# Reading an antibody interface through its replacements

## The starting design and how it sits

The target is a DsrE family protein from Desulfovibrio, and the binder is an antibody Fv, a heavy chain paired with a light chain. Structures and outcomes alike are computed: every change in binding described here is a prediction, and none has been measured.

Target sequence: MADALCLHIDANDPARLRLALKNARNYLTVVGEAPVTLLANGPAVNLFTAPNPELEAMAAELTGKGVRIELCQFALNEHKITPEQLWSCCTVVPAGMGALVEMQRKGYAYVKP

Starting design: VH: QVQLVQSGAEVKKPGSSVKVSCKASGGSISRHMLSWVRQAPGQGLEWMGWIISVYGITNYAQKFQGRVIITADESSNTAYMELNSLKSEDTAVYYCAKDIDLDPYSYFRVDSFALGIWGQGTMVTVSS VL: DIVLTQTPLSLPVSLGDQASISCRSSQSYSNPPARKLFHWYLQKPGQSPKLLIYKASNRASGVPDRFSGSGSGTDFTLKISRVEAEDLGVYFCSQINFNFQFTFGAGTKLELK

Folding the sequences together gives this model.
Amino acid sequence: MADALCLHIDANDPARLRLALKNARNYLTVVGEAPVTLLANGPAVNLFTAPNPELEAMAAELTGKGVRIELCQFALNEHKITPEQLWSCCTVVPAGMGALVEMQRKGYAYVKP
Amino acid sequence: QVQLVQSGAEVKKPGSSVKVSCKASGGSISRHMLSWVRQAPGQGLEWMGWIISVYGITNYAQKFQGRVIITADESSNTAYMELNSLKSEDTAVYYCAKDIDLDPYSYFRVDSFALGIWGQGTMVTVSS
Amino acid sequence: DIVLTQTPLSLPVSLGDQASISCRSSQSYSNPPARKLFHWYLQKPGQSPKLLIYKASNRASGVPDRFSGSGSGTDFTLKISRVEAEDLGVYFCSQINFNFQFTFGAGTKLELK
Repeated sequence: MADALCLHIDANDPARLRLALKNARNYLTVVGEAPVTLLANGPAVNLFTAPNPELEAMAAELTGKGVRIELCQFALNEHKITPEQLWSCCTVVPAGMGALVEMQRKGYAYVKP
Repeated sequence: QVQLVQSGAEVKKPGSSVKVSCKASGGSISRHMLSWVRQAPGQGLEWMGWIISVYGITNYAQKFQGRVIITADESSNTAYMELNSLKSEDTAVYYCAKDIDLDPYSYFRVDSFALGIWGQGTMVTVSS
Repeated sequence: DIVLTQTPLSLPVSLGDQASISCRSSQSYSNPPARKLFHWYLQKPGQSPKLLIYKASNRASGVPDRFSGSGSGTDFTLKISRVEAEDLGVYFCSQINFNFQFTFGAGTKLELK
């Protein structure tokens, strides 16, 4: 299994999310199979409550291939987002920065598109 | 192999507070979810809250919000649960329990948390 | 909030019987699937609870293969193929939600007739 990859977004900007999803797809195309996580904190968590058929389809494709899309619970609380409002492909972590640190301790490469 | 050893039984009066300790050996608990679960006599299990102490993150069940304080001391590898404004209904055995981390590539994921290691329990009796 | 409904609450058996315990969750999740958030614990008389089955179907270390767990969506089942005396006690189902809060079922007491 190839090296694990962490993609981190924090801006409420659909272009950043699109780029992160393309990066994940391209990485898996090159290496075949690897642990890949897209982590969103800050304002980026809002992207996952808004209808966006193109990005939802890309996200669903990638999570179907084992990519994890994880949102920071502190950010969700700050933005008053409940888990029921998220795209079905999303999951959560208790704190995004804690998850980022732990992933790096476990050898994930860190990329912020 | 981590082991959790809790402080001894306590008898308390209504309105007072109790602070139960949970000391770990065989590994650090600071980067793990450490939960507190209680069981009233003849009753089921009731989750109270958890701490991930390296990041200062706590989460409390709504029922205990405002009365429970979960802390940890990294230097002594010990977690604490303090329950305030005790009532007779708080008579229970209090357990600490640590998650079992079986996923080498993810930490603190919602699907990584099972309570795999339990302390022996601490009986707290609240009576006048 | 998750509500876990265990049935039955009391299960009288003879040694050697097959036993089956059900747990229904009020919540279903698709990613990760609800079964990955779902666990079984056994509390033998006078002892602390112990993890028995994690992620719906995985036996914890030291758990005999006569124990099996299954289920998906909202419906989960624990089976014991041949009950032995050491299996007596109270079985609790448990699930964690996306706010990282645990819920336990009310328990099923497995006891001799």

Binder residues carry the prefix H: or L:, and residues without a prefix belong to the target. Numbers simply count along each chain as shown.

The heavy chain covers most of the site. H:R31 forms a salt bridge with E102, though it also lies near the like-charged R105. H:Y55 packs against G98, V101 and E102 and hydrogen-bonds to E102. In the third heavy loop, H:D101 pairs with K106, H:R109 with E70 and H:D111 with R68, while H:Y107 rests on E102. H:W50 and H:F108 lie against P94, and H:Y105 packs among A4, P35 and Y108.

The light chain takes the other edge. The side chains of L:S30 and L:N31 hydrogen-bond to the backbone of S88 and C89. L:F98 packs on P83, T91 and V92, and L:F100 on V92, V93 and P94.

Each candidate below is compared with the parent, the best design so far.

## H:S106K, H:R109E and L:F100L

What happens when H:S106 becomes lysine, H:R109 becomes glutamate and L:F100 becomes leucine?

The candidate is predicted to bind far more weakly, so the parent stays. H:E109 now pairs with R68 but sits near the like-charged E70, and L:L100 keeps only P94. H:K106 comes close to R68, and repulsion between these two positive charges may be part of the cost.

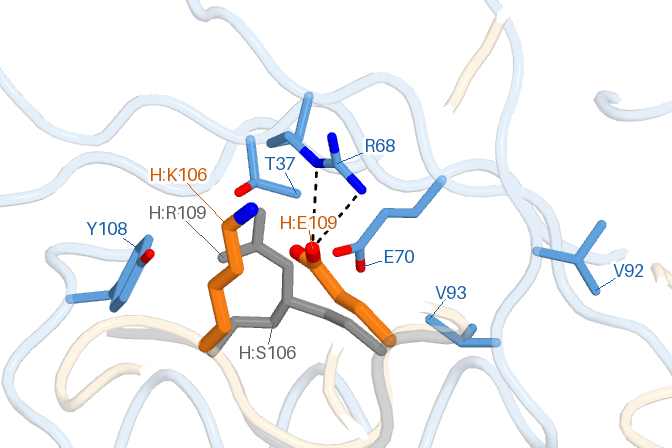
Close-up of H:R109E and H:S106K, old side chains gray and new ones orange, with the target's T37, R68, E70, V92, V93 and Y108 in blue. Each close-up shows one of several predicted models, with close polar atoms joined by dashes; some don't hold up in repeat predictions, and the text doesn't count them.

## H:Y55L, H:D101G and L:F98H

Can leucine replace H:Y55 while H:D101 becomes glycine and L:F98 becomes histidine?

This candidate scores far below the parent, which is retained. The model settles on no reliable placement, so the new contacts cannot be read. Before the change, L:F98 lies on P83, T91 and V92; histidine is more polar, which probably suits that largely apolar patch less well.

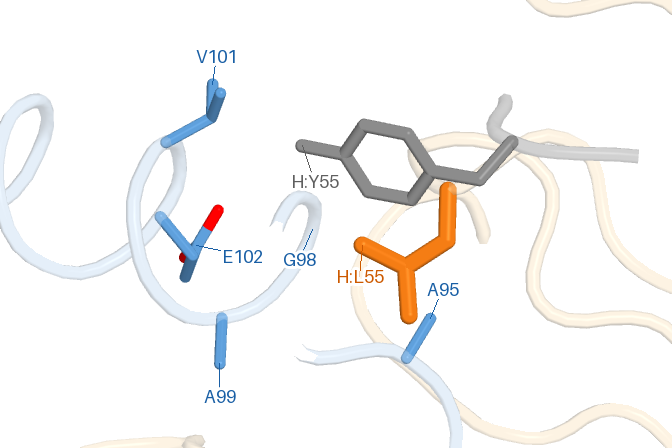
Close-up of H:Y55L with the target's A95, G98, A99, V101 and E102.

## H:R31K, H:Y55G and L:N99R

Suppose H:R31 becomes lysine, H:Y55 glycine and L:N99 arginine. Does the interface hold?

The predicted binding is much worse, and the parent is unchanged. Again the placement is too uncertain to show new contacts. Lysine keeps the positive charge that faces E102, but glycine has no side chain to replace the packing and hydrogen bond of H:Y55, a likely contributor. L:N99 has only a marginal contact with Q73 to begin with.

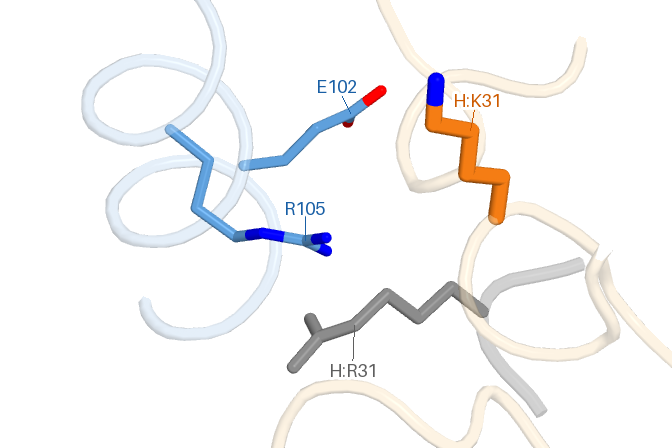
Close-up of H:R31K with the target's E102 and R105.

## H:R31S, H:Y107N and L:F98I

How does the site respond to serine at H:31, asparagine at H:107 and isoleucine at L:98?

The candidate is a far poorer predicted binder, and the parent stays. H:N107 reaches E70 with a hydrogen bond and packs on M103, and H:D103 gains a salt bridge with R68. Against that, L:I98 keeps only P83, and H:S31 has no steady contact. Serine carries no charge to pair with E102, which may explain part of the loss.

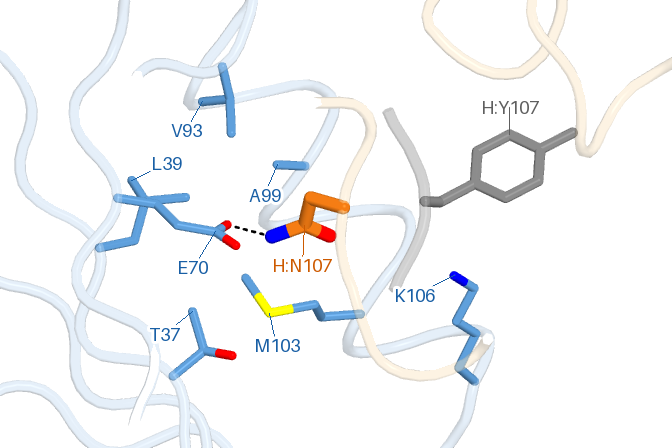
Close-up of H:Y107N with the target's T37, L39, E70, V93, A99, M103 and K106.

## L:A34R and L:F98L

What if L:A34 becomes arginine and L:F98 becomes leucine?

The pair is predicted to strengthen binding, and this candidate becomes the parent. L:L98 still packs on P83 and V92, though not T91, and L:R34 makes no steady contact, just as alanine made none. L:N31 shifts its hydrogen bond from the backbone of C89 to that of S88. Leucine stays apolar, which fits its surroundings, but the contacts do not account for the gain.

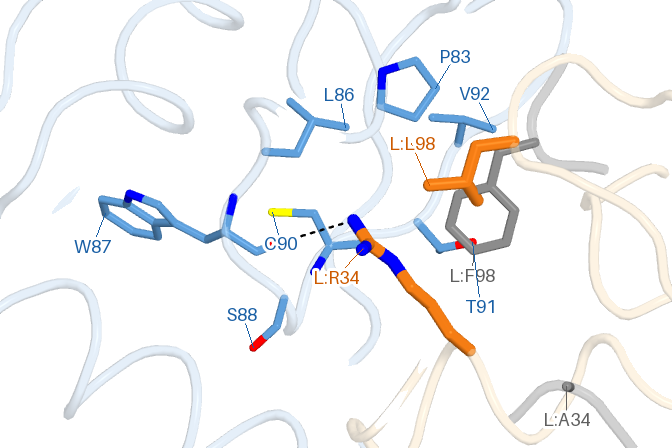
Close-up of L:F98L and L:A34R with the target's P83, L86, W87, S88, C90, T91 and V92.

## H:M33T, H:L102I and H:A114I

Do replacements that touch nothing on the target matter? Here H:M33 becomes threonine, while H:L102 and H:A114 become isoleucine.

The candidate scores above the parent and takes its place. None of the three positions contacts the target before or after. Elsewhere, H:F113 gains packing on P94 and L:N31 reaches C89 and C90, while H:R109 loses contacts with T37 and E70. Any effect is presumably indirect, and the contacts do not settle how it arises.

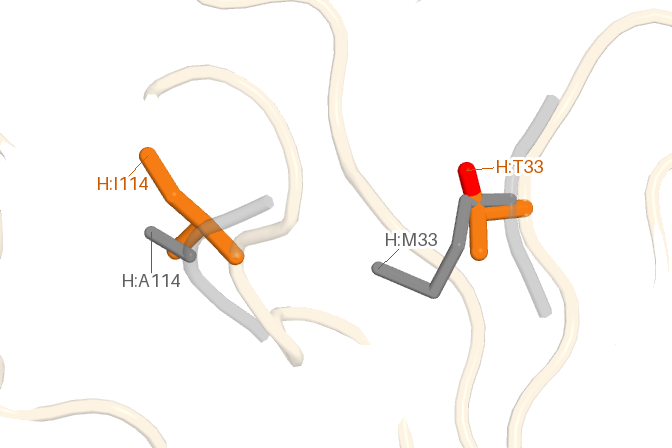
Close-up of H:M33T and H:A114I, with no target residue close enough to be drawn.

## H:R31H, H:Y55L and L:L98F

What do histidine at H:31, leucine at H:55 and a return to phenylalanine at L:98 do together?

Predicted binding is about the same, so the parent is kept. H:H31 hydrogen-bonds to E102 and packs on R105. H:L55 keeps G98 but loses E102, and L:F98 keeps only P83. H:Y107 gains T37, V93 and Y108, while H:F108 lets go of P94. Gains and losses may roughly cancel.

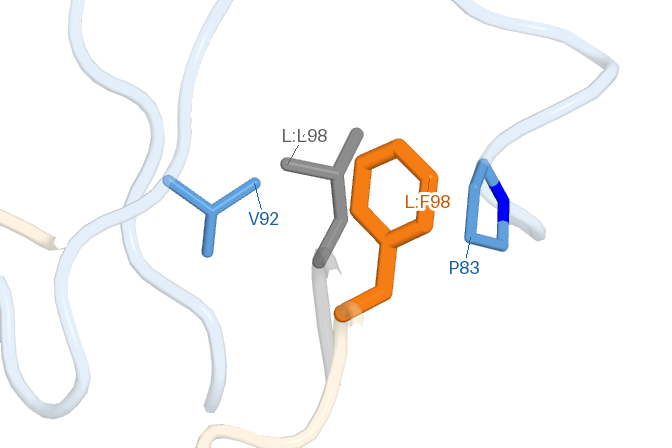
Close-up of L:L98F with the target's P83 and V92.

## H:P104K, H:R109E and L:N31I

Can lysine at H:104, glutamate at H:109 and isoleucine at L:31 be accommodated?

The candidate is predicted to bind about as well as the parent, which remains in place. H:K104 touches K106 only marginally, as proline did. H:E109 is left with faint contacts where arginine had a salt bridge to E70, and L:I31, whose side chain cannot hydrogen-bond, loses its hold on the backbone of C90. These losses look larger than the outcome, and the contacts do not explain why.

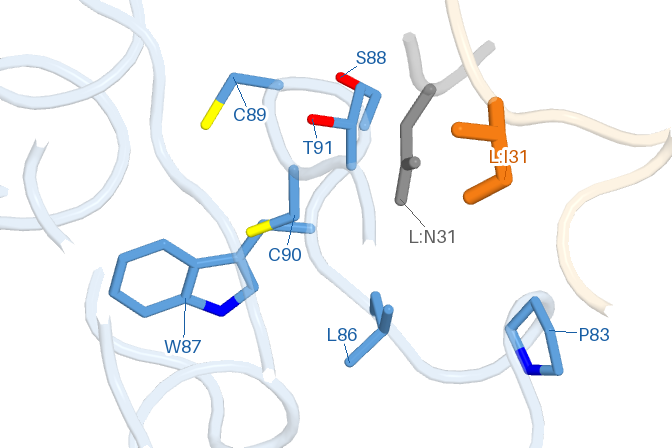
Close-up of L:N31I with the target's P83, L86, W87, S88, C89, C90 and T91.

## H:Y55R, H:Y107K and H:F113D

Are charged side chains welcome at H:55, H:107 and H:113, as arginine, lysine and aspartate?

Predicted binding is far weaker, and the parent holds. No dependable placement emerges. In the parent, H:Y55 meets G98 and E102, H:Y107 hydrogen-bonds to E70 and packs on A99 and M103, and H:F113 lies on P94. A charged aspartate is probably a poor substitute for phenylalanine against proline.

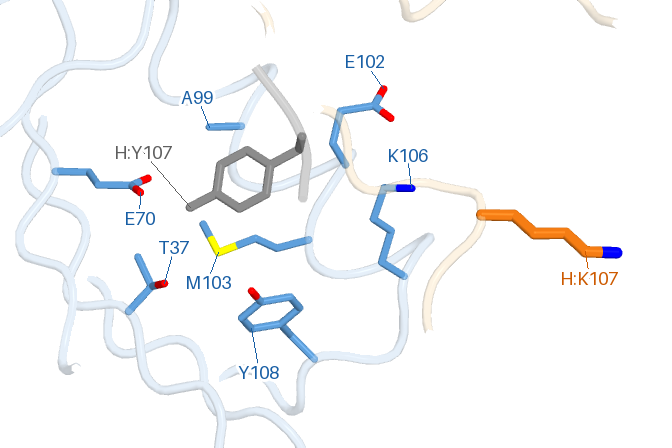
Close-up of H:Y107K, laid onto the earlier design's pose, with the target's T37, E70, A99, E102, M103, K106 and Y108.

## H:S106K, H:Y107F and H:R109N

What is lost, if anything, with lysine at H:106, phenylalanine at H:107 and asparagine at H:109?

This candidate scores far below the parent, which stays. H:K106 loses the backbone hydrogen bond to K106 that serine had. H:N109 still hydrogen-bonds to E70 but gives up its contacts with R68 and Y108. H:F107 packs on E102 and M103 but, lacking the hydroxyl, cannot keep tyrosine's hydrogen bond to E70, which may contribute.

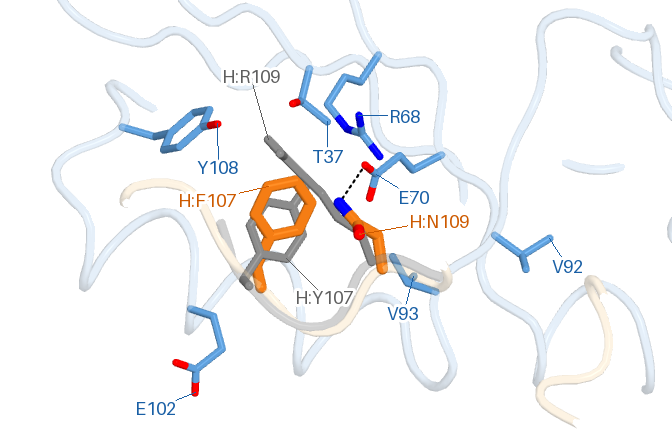
Close-up of H:Y107F and H:R109N with the target's T37, R68, E70, V92, V93, E102 and Y108.

## H:Y55D and L:F100L

Does aspartate work at H:55 when L:F100 becomes leucine?

It is a far worse predicted binder, and the parent is unchanged. H:D55 only grazes G98, and L:L100 holds V93 and P94 but not Q73 or V92. New contacts from H:I52 to P94 and H:D101 to K106 do not rescue it. Aspartate's negative charge probably sits badly beside E102.

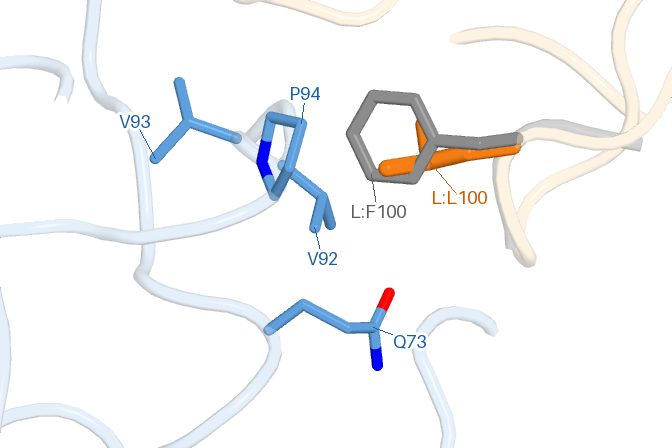
Close-up of L:F100L with the target's Q73, V92, V93 and P94.

## H:R31S, H:P104R and H:Y107V

How does the design fare with serine at H:31, arginine at H:104 and valine at H:107?

The candidate is predicted to bind much more weakly, and the parent stays. The model gives no trustworthy placement. Valine has neither the ring nor the hydroxyl with which H:Y107 engages E70, A99 and M103, a plausible part of the loss.

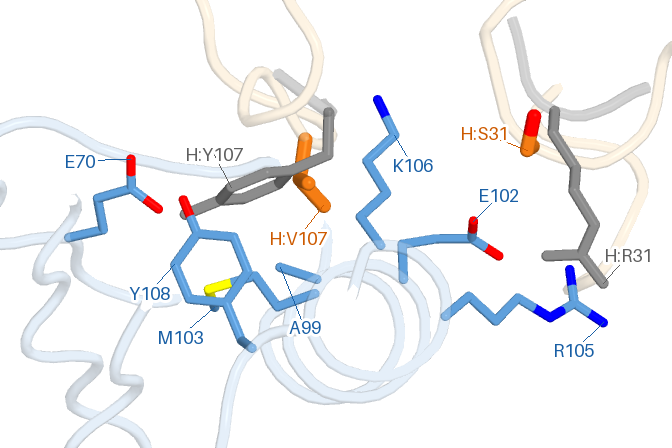
Close-up of H:Y107V and H:R31S with the target's E70, A99, E102, M103, R105, K106 and Y108.

## H:R31S and H:I52Y

Can tyrosine at H:52 make up for serine at H:31?

The candidate is predicted to bind worse, by a plain margin, and is set aside. H:Y52 does hydrogen-bond to E102, but H:Y55 loses both its hydrogen bond and its packing there. H:S31 makes no steady contact. An uncharged serine cannot restore the salt bridge to E102, a likely reason.

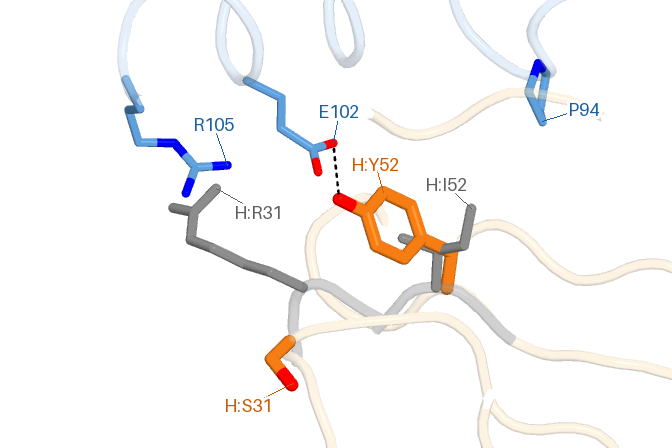
Close-up of H:R31S and H:I52Y with the target's P94, E102 and R105.

## H:P104A, H:S106N and L:N99S

What follows from three modest replacements: alanine at H:104, asparagine at H:106 and serine at L:99?

Together they make a better predicted binder, which becomes the parent. Contacts at the three positions hardly change, and H:N106 keeps the backbone hydrogen bond to K106. H:Y107 gains T37, V93 and Y108, while L:N31 loses C90. The contacts do not show which replacement, if any one, is responsible.

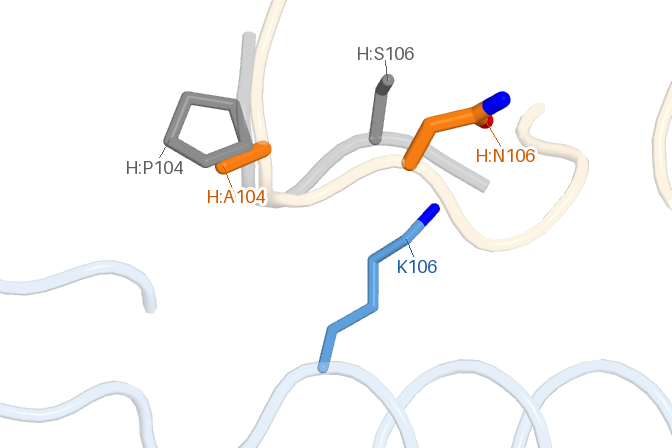
Close-up of H:S106N and H:P104A with the target's K106.

## H:Y55R, H:F108L and L:R34Y

What happens with arginine at H:55, leucine at H:108 and tyrosine at L:34?

Predicted binding weakens greatly, and the parent is kept. The placement is unreliable. In the parent, L:R34 by now hydrogen-bonds to the backbone of W87, S88 and C90. Tyrosine, with a single hydroxyl, is unlikely to replace all three bonds, though the other two changes may matter as much.

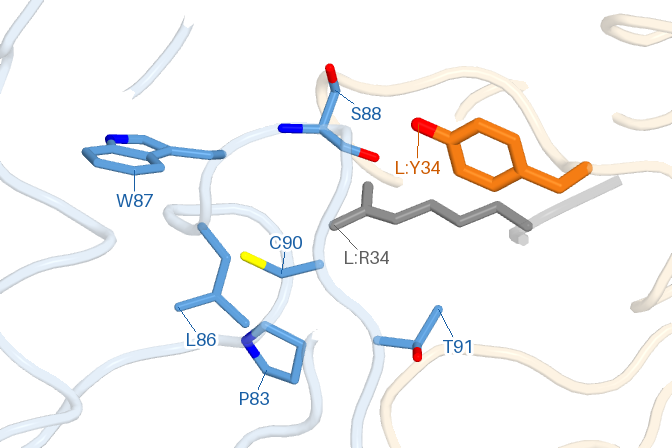
Close-up of L:R34Y, laid onto the earlier design's pose, with the target's P83, L86, W87, S88, C90 and T91.

## L:P33I and L:F100L

How does leucine at L:100 fare when paired with isoleucine at L:33?

The candidate is predicted to bind more tightly and becomes the parent. L:I33 now packs on T91, and L:L100 keeps V92 and P94. H:I52 and H:I57 also settle on P94, while L:R34 loses its hydrogen bonds to W87 and C90. Both new side chains are apolar, which probably suits this patch.

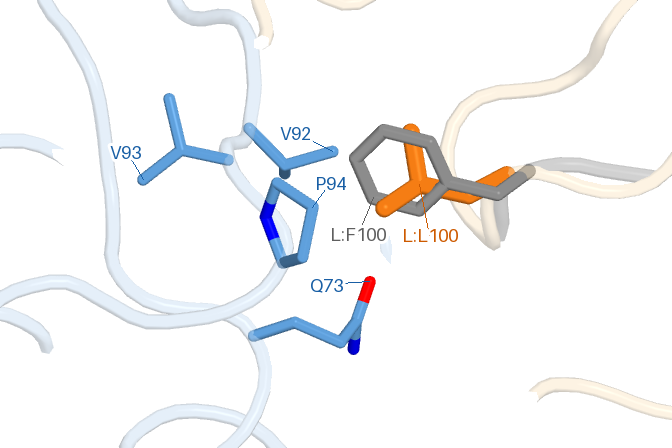
Close-up of L:F100L with the target's Q73, V92, V93 and P94.

## The best design

This last parent is the best design overall, and it scores far above the start. It carries H:M33T, H:L102I, H:P104A, H:S106N, H:A114I, L:P33I, L:A34R, L:F98L, L:N99S and L:F100L.

Final sequence: VH: QVQLVQSGAEVKKPGSSVKVSCKASGGSISRHTLSWVRQAPGQGLEWMGWIISVYGITNYAQKFQGRVIITADESSNTAYMELNSLKSEDTAVYYCAKDIDIDAYNYFRVDSFILGIWGQGTMVTVSS VL: DIVLTQTPLSLPVSLGDQASISCRSSQSYSNPIRRKLFHWYLQKPGQSPKLLIYKASNRASGVPDRFSGSGSGTDFTLKISRVEAEDLGVYFCSQINLSLQFTFGAGTKLELK

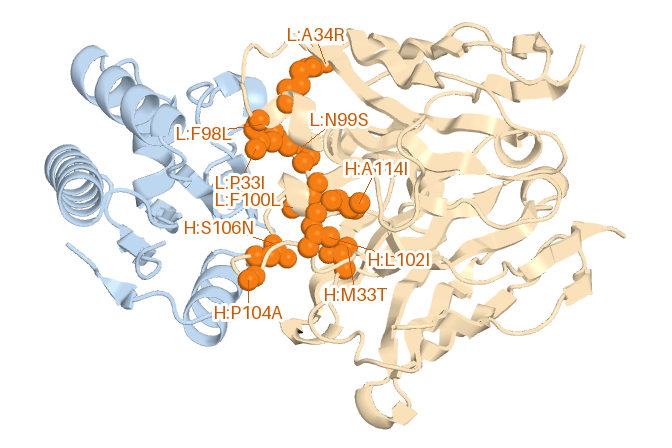
The whole final complex, target pale blue and binder pale orange, with the side chains that differ from the start as orange spheres.

## What this target wants from a binder

The predictions favor a heavy chain that answers the charges on the target and packs around P94. At H:31, arginine pairs with E102. Histidine holds predicted binding level in its one candidate, while serine appears only in weaker ones. At H:107, tyrosine is the clearest preference: asparagine, lysine, phenylalanine and valine all occur in far weaker candidates, though always in company. H:55 also favors tyrosine. Glycine, aspartate and arginine appear only in large losses, while leucine appears in one large loss and one level result.

Lysine at H:106 is best avoided near R68 and K106; serine and asparagine both allow the backbone hydrogen bond. H:109 is less clear, since glutamate accompanies both a large loss and a level result. Around P94, apolar side chains at H:50, H:52, H:57, H:108 and H:113 carry the contact.

The light chain needs apolar side chains facing P83, T91, V92 and P94. Leucine serves at L:98 and L:100, and isoleucine at L:33, while histidine and isoleucine at L:98 appear only in weaker candidates. L:N31 offers hydrogen bonds to the backbone of S88 and C90, yet isoleucine there costs little in its one candidate.

Because most replacements are tried together, these are leanings rather than proofs. Positions that never touch the target can still accompany a predicted gain.